# A minibinder against a Bacteroidota cation transporter

A tryptophan on a strand was the most distinctive residue of this site on a cation transporter from Bacteroidota. The target sequence may represent just one domain, and the binder had 72 residues. All structures and outcomes below were computed, and none was tested experimentally.

Target: MILQATPSEVSLDEVKSKLLDLSEIMKFHDLHVWSLDGNYNVMSVHVRLKQDYKLSEVSDLKEKIRYRLHEESIEHVTIEIGGKDGGCSYGKSKI

Starting binder: SIYYSVNEEPAGSKSYLIKMIRTLREIIEENKEKIKNSSDKKEIKYYRRIIRLARKEIPILIKRIKEIEAQQ

The two are predicted to dock like this:
Amino acid sequence: MILQATPSEVSLDEVKSKLLDLSEIMKFHDLHVWSLDGNYNVMSVHVRLKQDYKLSEVSDLKEKIRYRLHEESIEHVTIEIGGKDGGCSYGKSKI
Amino acid sequence: SIYYSVNEEPAGSKSYLIKMIRTLREIIEENKEKIKNSSDKKEIKYYRRIIRLARKEIPILIKRIKEIEAQQ
């Protein structure tokens, strides 16, 4: 099993900041960061959106998140998205 | 390697383990696709290594979920 410590090259403060800088995101929760082998960093997160955006807008948002997290050494992120009321309304994204 | 700052799910919970397995399966499929689109032997070796690591972890996590379920 991959150990539970945050990989040293990943700044959780920067990850959180980059997520909250996106105007579409109201908040996030269940943020987990881990590593397969100490170098391949993986994240999962549930994000709550400010509005019930269109599917195309959600797809664009997921790409923005992937790019920003890749800048923070996250090789893969699984994003669960809930709309304005917090329900999971959209499919998962891959990097 | 779990940091919980806004988590509702503690590290090691059944719900978290299920999410890890889902993520590992996504990683496997993503790296399989990268292999298809690469002609660089070094890149292909790297992607195959990532797939092997992910495949190795999945049964460990499934076993842990079953242990948790047995303690209900």
């Amino acid at each position: 099993m991959i150990l539970q410590a945050t990989p040293s090259e990943v700044s959780l403060d920067e990850v959180k900041s980059k997520l909250l800088d996106l105007s579409e995101i109201m908040k996030f929760h269940d943020l987990h960061v881990w590593s397969l082998d100490g170098n391949y960093n993986v994240m999962s997160v549930h994000v709550r959106l400010k509005q019930d955006y269109k599917l195309s807008e959600v797809s664009d948002l997921k790409e923005k998140i992937r790019y920003r997290l890749h800048e923070e050494s996250i090789e893969h992120v699984t994003i669960e998205i809930g709309g304005k009321d917090g329900g999971c309304s959209y499919g998962k994204s891959k990097i | 390697s779990i940091y919980y700052s806004v988590n509702e799910e503690p590290a090691g919970s059944k719900s978290y383990l299920i999410k890890m397995i889902r993520t590992l399966r996504e990683i496997i499929e993503e790296n399989k696709e990268k292999i298809k689109n690469s002609s660089d032997k070094k890149e292909i070796k790297y992607y195959r290594r990532i797939i092997r690591l992910a495949r190795k972890e999945i049964p460990i996590l499934i076993k842990r979920i079953k242990e948790i379920e047995a303690q209900q």

Three-letter names denote target residues unless marked as the binder's. At the start, the binder's first helix lay across His32, Trp34, Val42 and Thr78, and its second reached Asp37 and Tyr40. Each mutant was made from the best design so far, called the reference, and compared with it.

## 1. Positions 2, 8 and 9

Per the model, changing isoleucine 2 to valine, glutamate 8 to glycine and glutamate 9 to lysine probably left recognition intact. Both loop glutamates had sat near the like-charged Asp30, whereas their replacements made no lasting contact. Position 2 left Gln4 as the binder shifted. Removing the apparent repulsion brought no net benefit, and the reference stood.

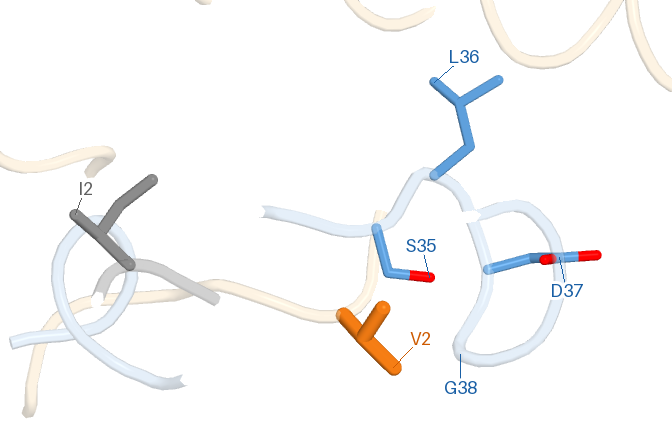
Isoleucine 2 to valine near Ser35 and Leu36, with the old binder overlaid on the new pose, the old side chain gray, the new orange and target residues blue. Dashes in these pictures mark polar contacts in a single prediction; some don't hold up in repeat predictions, and the text doesn't count them.

## 2. Positions 9, 19 and 57

The mutant with glutamate 9 to glycine, lysine 19 to leucine and glutamate 57 to histidine was predicted to keep the reference's affinity, and was not retained. On the first helix, position 19 traded a salt bridge with Asp30 for packing against Ser44. On the second, position 57 moved from Ile2 to Leu36. The new packing may have offset the lost charge pair.

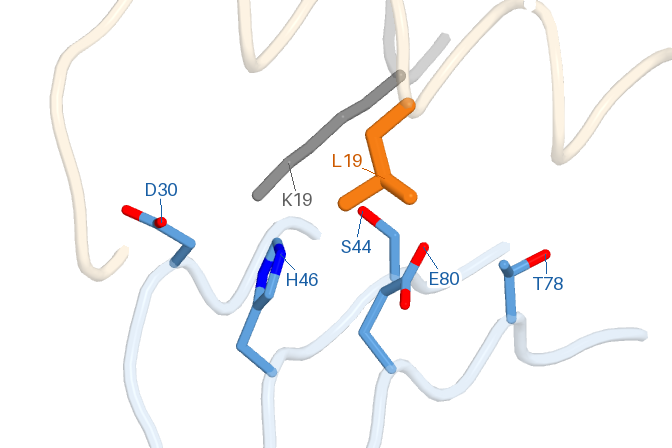
Lysine 19 to leucine, with Asp30 and Ser44.

## 3. Positions 2, 5, 16 and 23

With isoleucine 2 to phenylalanine, serine 5 to alanine, tyrosine 16 to leucine and threonine 23 to valine, predicted affinity was higher. This mutant became the reference.

The phenylalanine lay against Ala5 and formed a backbone hydrogen bond with Ser35, while the new alanine made little contact. The leucine kept the tyrosine's packing on His32. The valine gave up threonine's hydrogen bond to Thr78 but packed against it and Trp34. A nonpolar side chain of the same size plausibly suited the tryptophan's neighborhood, though no replacement could be credited alone.

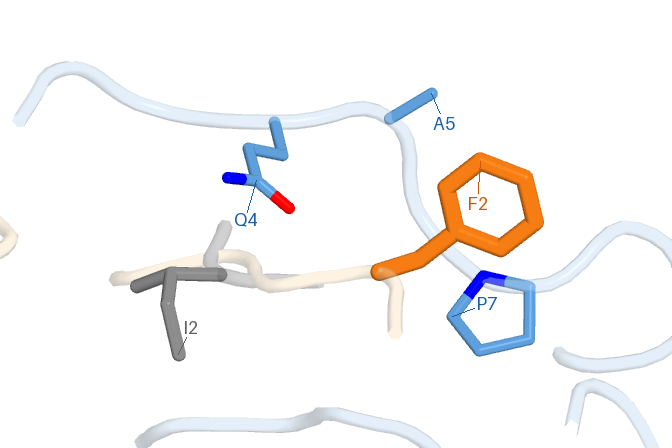
Isoleucine 2 to phenylalanine near Gln4, Ala5 and Pro7, with the old binder overlaid on the new pose.

## 4. Positions 5, 11, 16 and 53

According to the model, alanine 5 to leucine, alanine 11 to serine, leucine 16 to glutamine and leucine 53 to lysine probably impaired recognition. The mutant was dropped. Position 5 stayed marginal, position 11 lost Ile2, and binder Tyr3 lost Trp34. The glutamine added a hydrogen bond to His32, and the lysine still lay against Leu36 and Asp37. Partly burying these polar groups may have cost more than it returned.

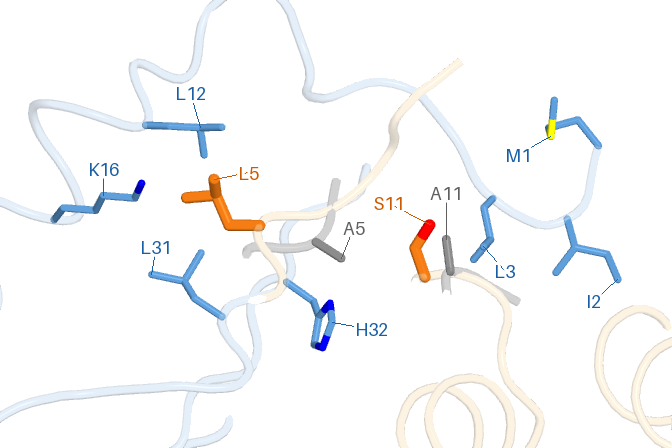
Alanine 5 to leucine and alanine 11 to serine, with Ile2, Leu31 and His32.

## 5. Positions 3, 5, 27 and 30

The mutant combining tyrosine 3 to tryptophan, alanine 5 to valine, isoleucine 27 to serine and glutamate 30 to phenylalanine was expected to lose affinity, and was set aside. Position 3 lost its hydrogen bond to His32, and position 30 its bond to His76. The serine hydrogen-bonded to Tyr40 but no longer covered Val42. New packing by the valine on Leu12 and the phenylalanine on Arg66 and His76 apparently did not compensate.

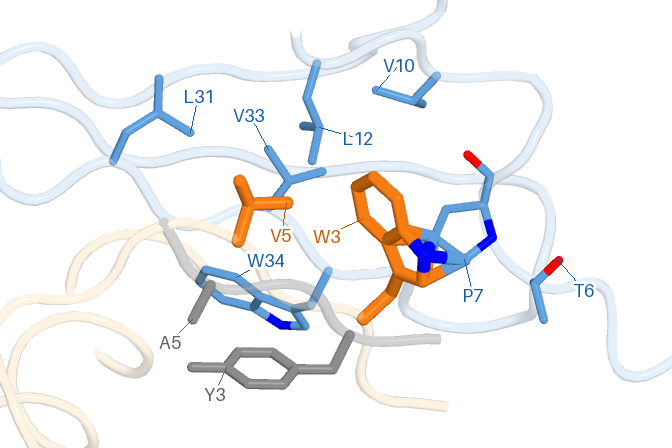
Tyrosine 3 to tryptophan and alanine 5 to valine, with Leu12, Val33 and Trp34.

## 6. Positions 3, 5, 9 and 49

Computed affinity was similar after tyrosine 3 to phenylalanine, alanine 5 to asparagine, glutamate 9 to aspartate and arginine 49 to asparagine, so the reference stayed. The phenylalanine kept Trp34 but, lacking a hydroxyl, lost the bond to His32. Positions 5 and 9 made little or no contact, and position 49 lost its salt bridge to Asp37. Neither polar link seemed essential.

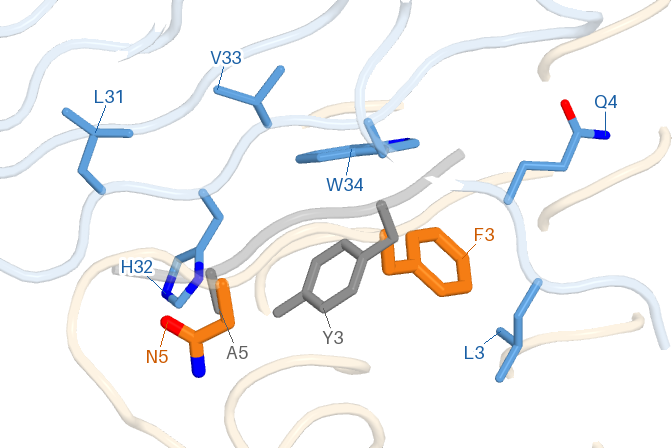
Tyrosine 3 to phenylalanine and alanine 5 to asparagine, with Leu31, His32 and Trp34.

## 7. Positions 11, 16 and 54

In the model, alanine 11 to valine, leucine 16 to serine and alanine 54 to isoleucine probably impaired recognition severely. The mutant was discarded. Although the isoleucine gained packing on Leu36, the valine only grazed Ile2 and the short serine hardly reached His32. Together with mutant 4, this suggested that His32 preferred a substantial nonpolar neighbor at position 16.

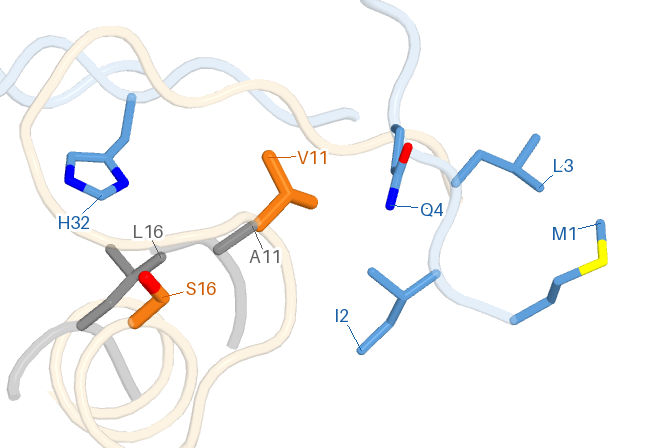
Alanine 11 to valine and leucine 16 to serine, with Ile2, Leu3 and His32.

## 8. Positions 2, 23, 50 and 57

The mutant carrying phenylalanine 2 to leucine, valine 23 to isoleucine, isoleucine 50 to phenylalanine and glutamate 57 to aspartate was predicted to lose much affinity, and was not kept. The binder moved, and position 2 lost its backbone bond to Ser35. Position 57 remained marginal. Positions 23 and 50 kept their partners, Trp34 and Thr78 for one and Tyr40 for the other. Their added bulk may have strained the fit, but the contacts did not explain so large a loss.

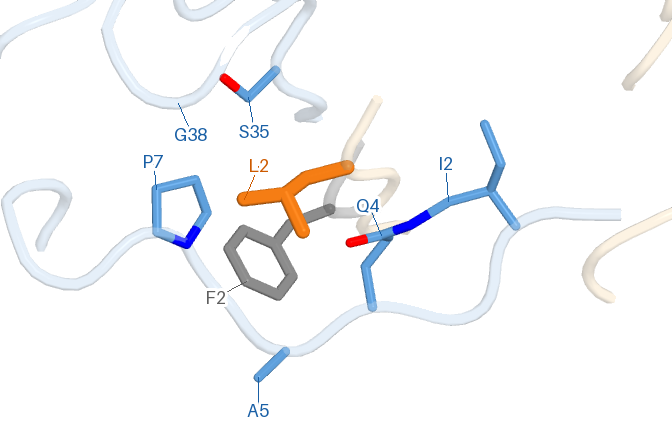
Phenylalanine 2 to leucine, with Gln4, Ala5 and Ser35.

## 9. Positions 6, 17 and 57

For valine 6 to tyrosine, leucine 17 to tyrosine and glutamate 57 to glutamine, modelled affinity was higher. This mutant became the reference.

The binder settled differently, and position 6, on its strand, exchanged Lys16 and Leu31 for packing against the helical Leu12. Position 17 remained off the interface. The glutamate had only brushed the target, whereas the glutamine hydrogen-bonded to Trp34 and the Ser35 backbone and rested on Leu36. An amide can both donate and accept hydrogen bonds, which may explain the fit. Binder Leu24 also regained Trp34. The separate contributions were unresolved.

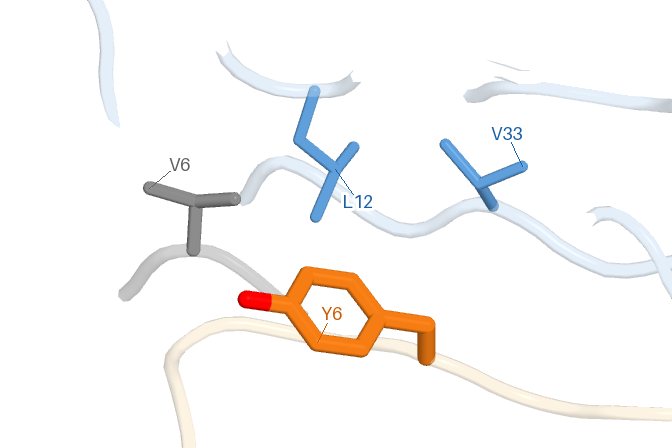
Valine 6 to tyrosine beside Leu12 and Val33, with the old binder overlaid on the new pose.

## 10. Positions 2, 4, 27 and 50

Per the model, phenylalanine 2 to isoleucine, tyrosine 4 to alanine, isoleucine 27 to tryptophan and isoleucine 50 to valine probably weakened recognition. The reference stood. Positions 2 and 4 had little contact before or after, and the smaller valine still met Tyr40. The tryptophan added Leu36 and Glu75 to the isoleucine's partners, Val42 and His76. The binder was displaced, however, so the ring may have been too large.

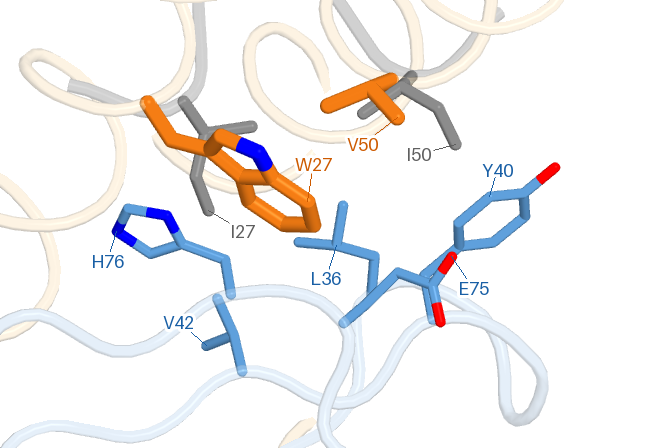
Isoleucine 27 to tryptophan and isoleucine 50 to valine, with Tyr40, Val42 and His76.

## 11. Positions 8, 26, 49 and 50

The mutant with glutamate 8 to aspartate, glutamate 26 to aspartate, arginine 49 to tyrosine and isoleucine 50 to valine was expected to lose affinity, and was dropped. The aspartate at position 8 sat near the like-charged Asp30. The one at 26 lost the hydrogen bond to Thr78, presumably for lack of reach. The tyrosine replaced the Asp37 salt bridge with a hydrogen bond, and the valine offered Tyr40 less surface. Any of these could have contributed.

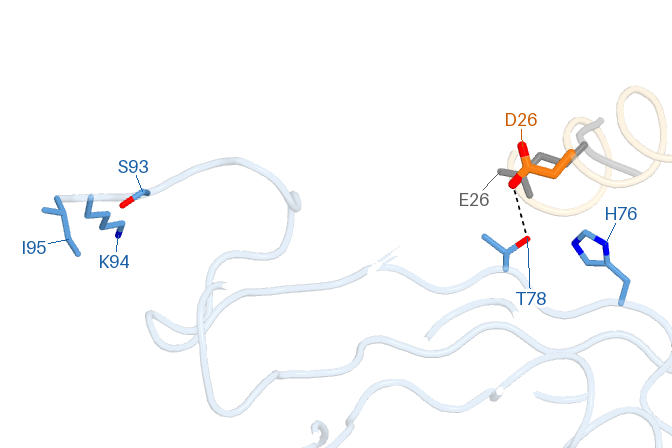
Glutamate 26 to aspartate, with His76 and Thr78.

## 12. Positions 33, 46 and 60

Predicted affinity was similar with glutamate 33 to glutamine, tyrosine 46 to arginine and isoleucine 60 to phenylalanine, and the reference was unchanged. Positions 33 and 60 stayed clear of the target. On the second helix, position 46 exchanged a glancing contact with Tyr40 for a salt bridge to Glu75. Water competes for exposed charge pairs, which may explain why no gain appeared.

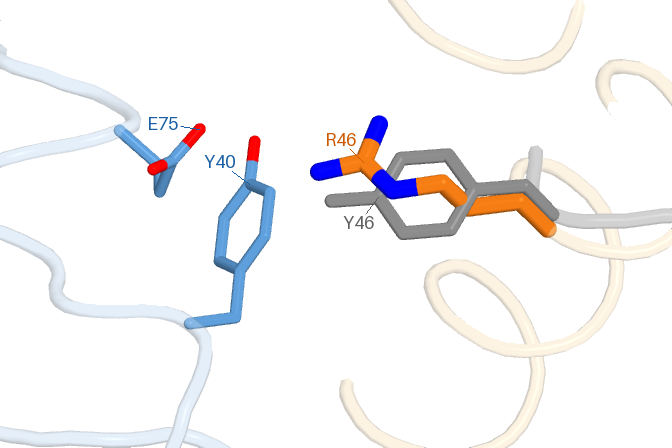
Tyrosine 46 to arginine, with Tyr40 and Glu75.

## 13. Positions 2, 8 and 30

According to the model, phenylalanine 2 to asparagine, glutamate 8 to lysine and glutamate 30 to lysine probably preserved recognition. The mutant was not carried forward. The binder shifted, the asparagine grazed Lys16, and position 8 formed a hydrogen bond to Asp30 involving backbone. Position 30 still hydrogen-bonded to His76 despite the reversed charge, suggesting that a long polar side chain mattered more than its sign.

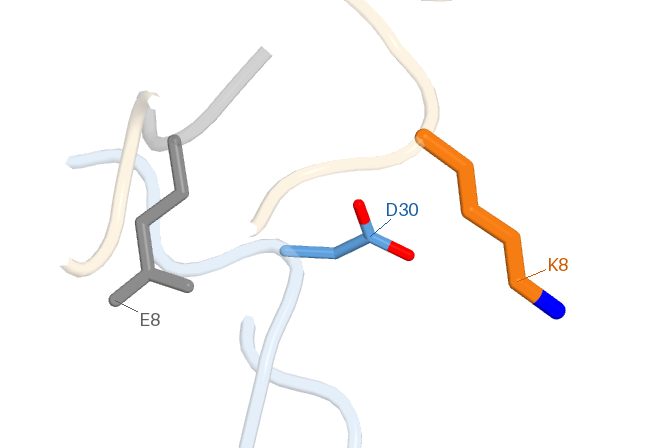
Glutamate 8 to lysine beside Asp30, with the old binder overlaid on the new pose.

## 14. Positions 2, 3 and 53

The mutant combining phenylalanine 2 to proline, tyrosine 3 to histidine and leucine 53 to glutamine was predicted to match the reference's affinity, and did not replace it. Position 2 stayed free and position 3 lost Trp34, so this end of the binder seemed dispensable in this reference. Although the binder moved, the glutamine lay against Leu36 and Asp37 as the leucine had, and binder Ala54 gained Leu36.

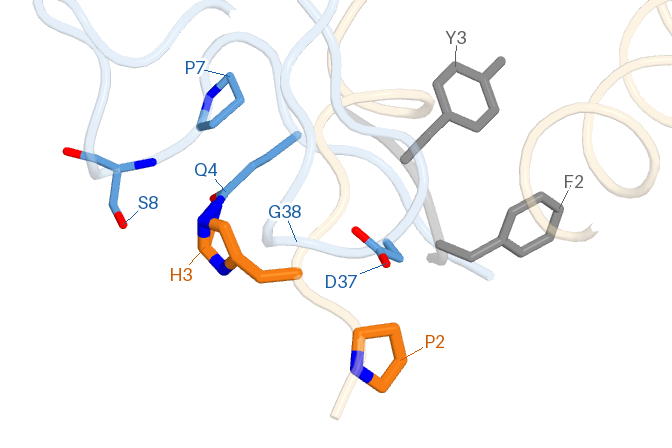
Phenylalanine 2 to proline and tyrosine 3 to histidine near Gln4, Pro7 and Asp37, with the old binder overlaid on the new pose.

## 15. Positions 12, 27 and 64

After glycine 12 to proline, isoleucine 27 to valine and arginine 64 to glutamate, computed affinity was similar, and the reference remained. Positions 12 and 64 were off the interface. The valine kept His76 and traded Val42 for Tyr40, while binder Val23 took over Val42. A small branched hydrocarbon apparently sufficed at position 27.

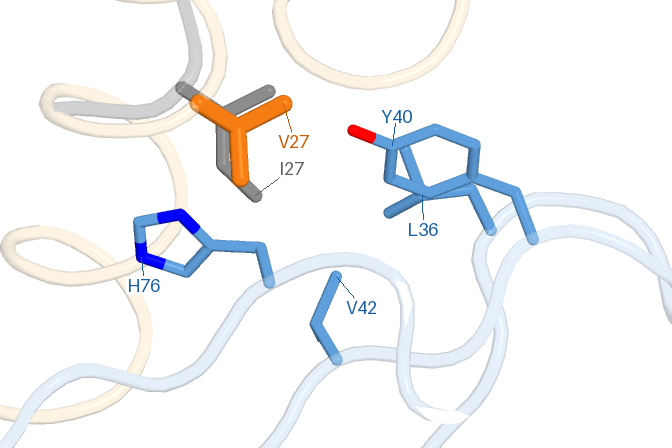
Isoleucine 27 to valine, with Tyr40, Val42 and His76.

## 16. Positions 4, 6, 26 and 27

In the model, tyrosine 4 to leucine, tyrosine 6 to isoleucine, glutamate 26 to tryptophan and isoleucine 27 to threonine probably impaired recognition. The mutant was set aside. Position 4 still made no contact, position 6 lost Leu12, and position 26 lost its hydrogen bond to Thr78. The threonine met the same partners as the previous mutant's valine, so its hydroxyl or those lost contacts might have been responsible.

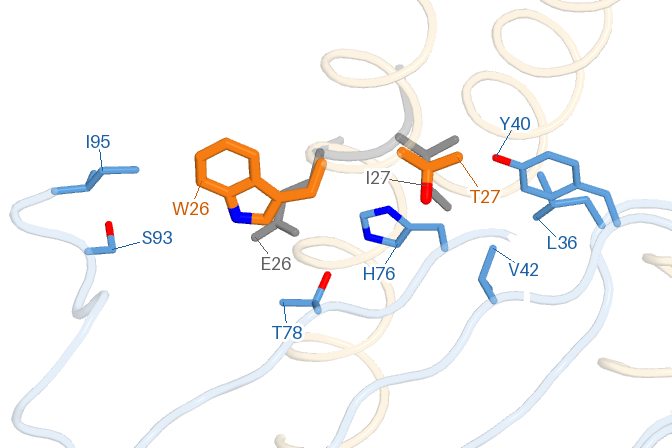
Glutamate 26 to tryptophan and isoleucine 27 to threonine, with Tyr40, His76 and Thr78.

## 17. Positions 5, 6 and 57

The mutant with alanine 5 to valine, tyrosine 6 to glutamate and glutamine 57 to glutamate was expected to lose affinity, and was dropped. Position 5 stayed clear of the target, and position 6 left Leu12 to skim His29 and Asp30. Restoring glutamate at 57 removed the links to Trp34, Ser35 and Leu36. This supported the value of the tyrosine and glutamine without separating them.

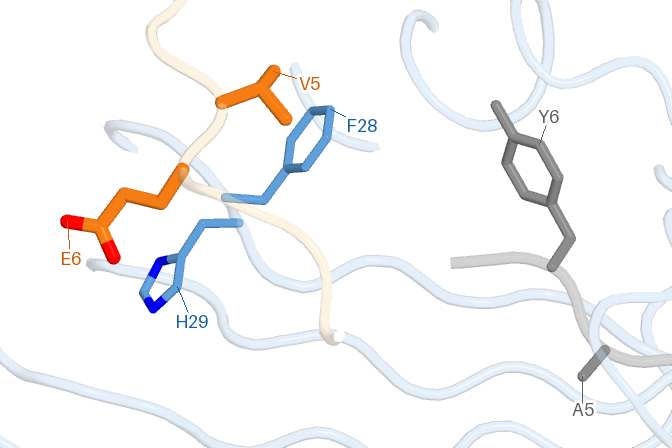
Alanine 5 to valine and tyrosine 6 to glutamate near Phe28 and His29, with the old binder overlaid on the new pose.

## 18. Positions 6, 27 and 53

With tyrosine 6 to glutamate, isoleucine 27 to methionine and leucine 53 to valine, predicted affinity was far lower. The mutant was discarded. The glutamate again left Leu12, this time packing on His29 and forming a backbone bond with Asp30. The methionine spread onto Leu36 and Tyr40, and the valine kept the leucine's partners. The binder moved, however, and its Leu24 slipped from Trp34 to Leu36. Broader contact at position 27 may have come at the expense of the central fit.

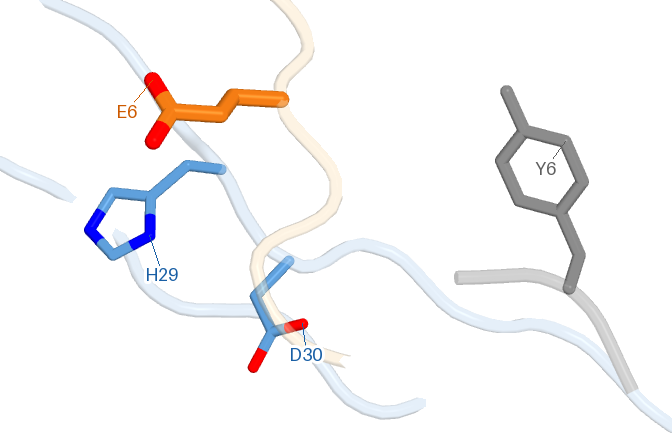
Tyrosine 6 to glutamate beside His29 and Asp30, with the old binder overlaid on the new pose.

## The best design

Mutant 9, which also carried the replacements of mutant 3, was the best overall. It was predicted to bind far better than the starting binder, with a confidently modelled interface.

Final binder: SFYYAYNEEPAGSKSLYIKMIRVLREIIEENKEKIKNSSDKKEIKYYRRIIRLARKQIPILIKRIKEIEAQQ

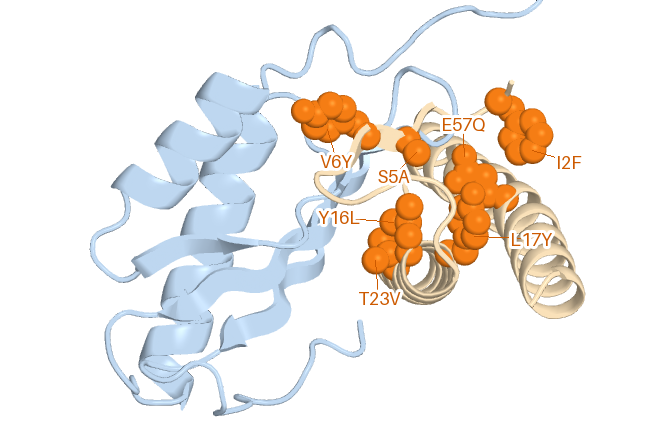
The final complex, with the target pale blue, the binder pale orange and side chains that differ from the start as orange spheres.

## What the predictions favored

Because replacements always came in groups, these preferences were inferences. The predictions favored nonpolar side chains over the target's strands: binder Met20, Val23 and Leu24 on Trp34, binder Leu16 on His32, and isoleucine or valine at position 27 beside His76. Binder Ile50 covered Tyr40, and leucine or glutamine at position 53 lay against Leu36 and Asp37.

Around this center, they favored binder Tyr6 against Leu12, binder Gln57 bonded to Trp34 and the Ser35 backbone, binder Glu26 reaching Thr78, and a long polar residue at position 30 for His76. The salt bridges from positions 19 and 49 appeared replaceable, and extra charge pairing brought no evident gain.

The changes to avoid were those that accompanied lower predicted affinity: polar residues at 16, added bulk at 23, polar or larger residues at 27, resizing at 50, lysine or valine at 53, and giving up binder Tyr6, Glu26 or Gln57.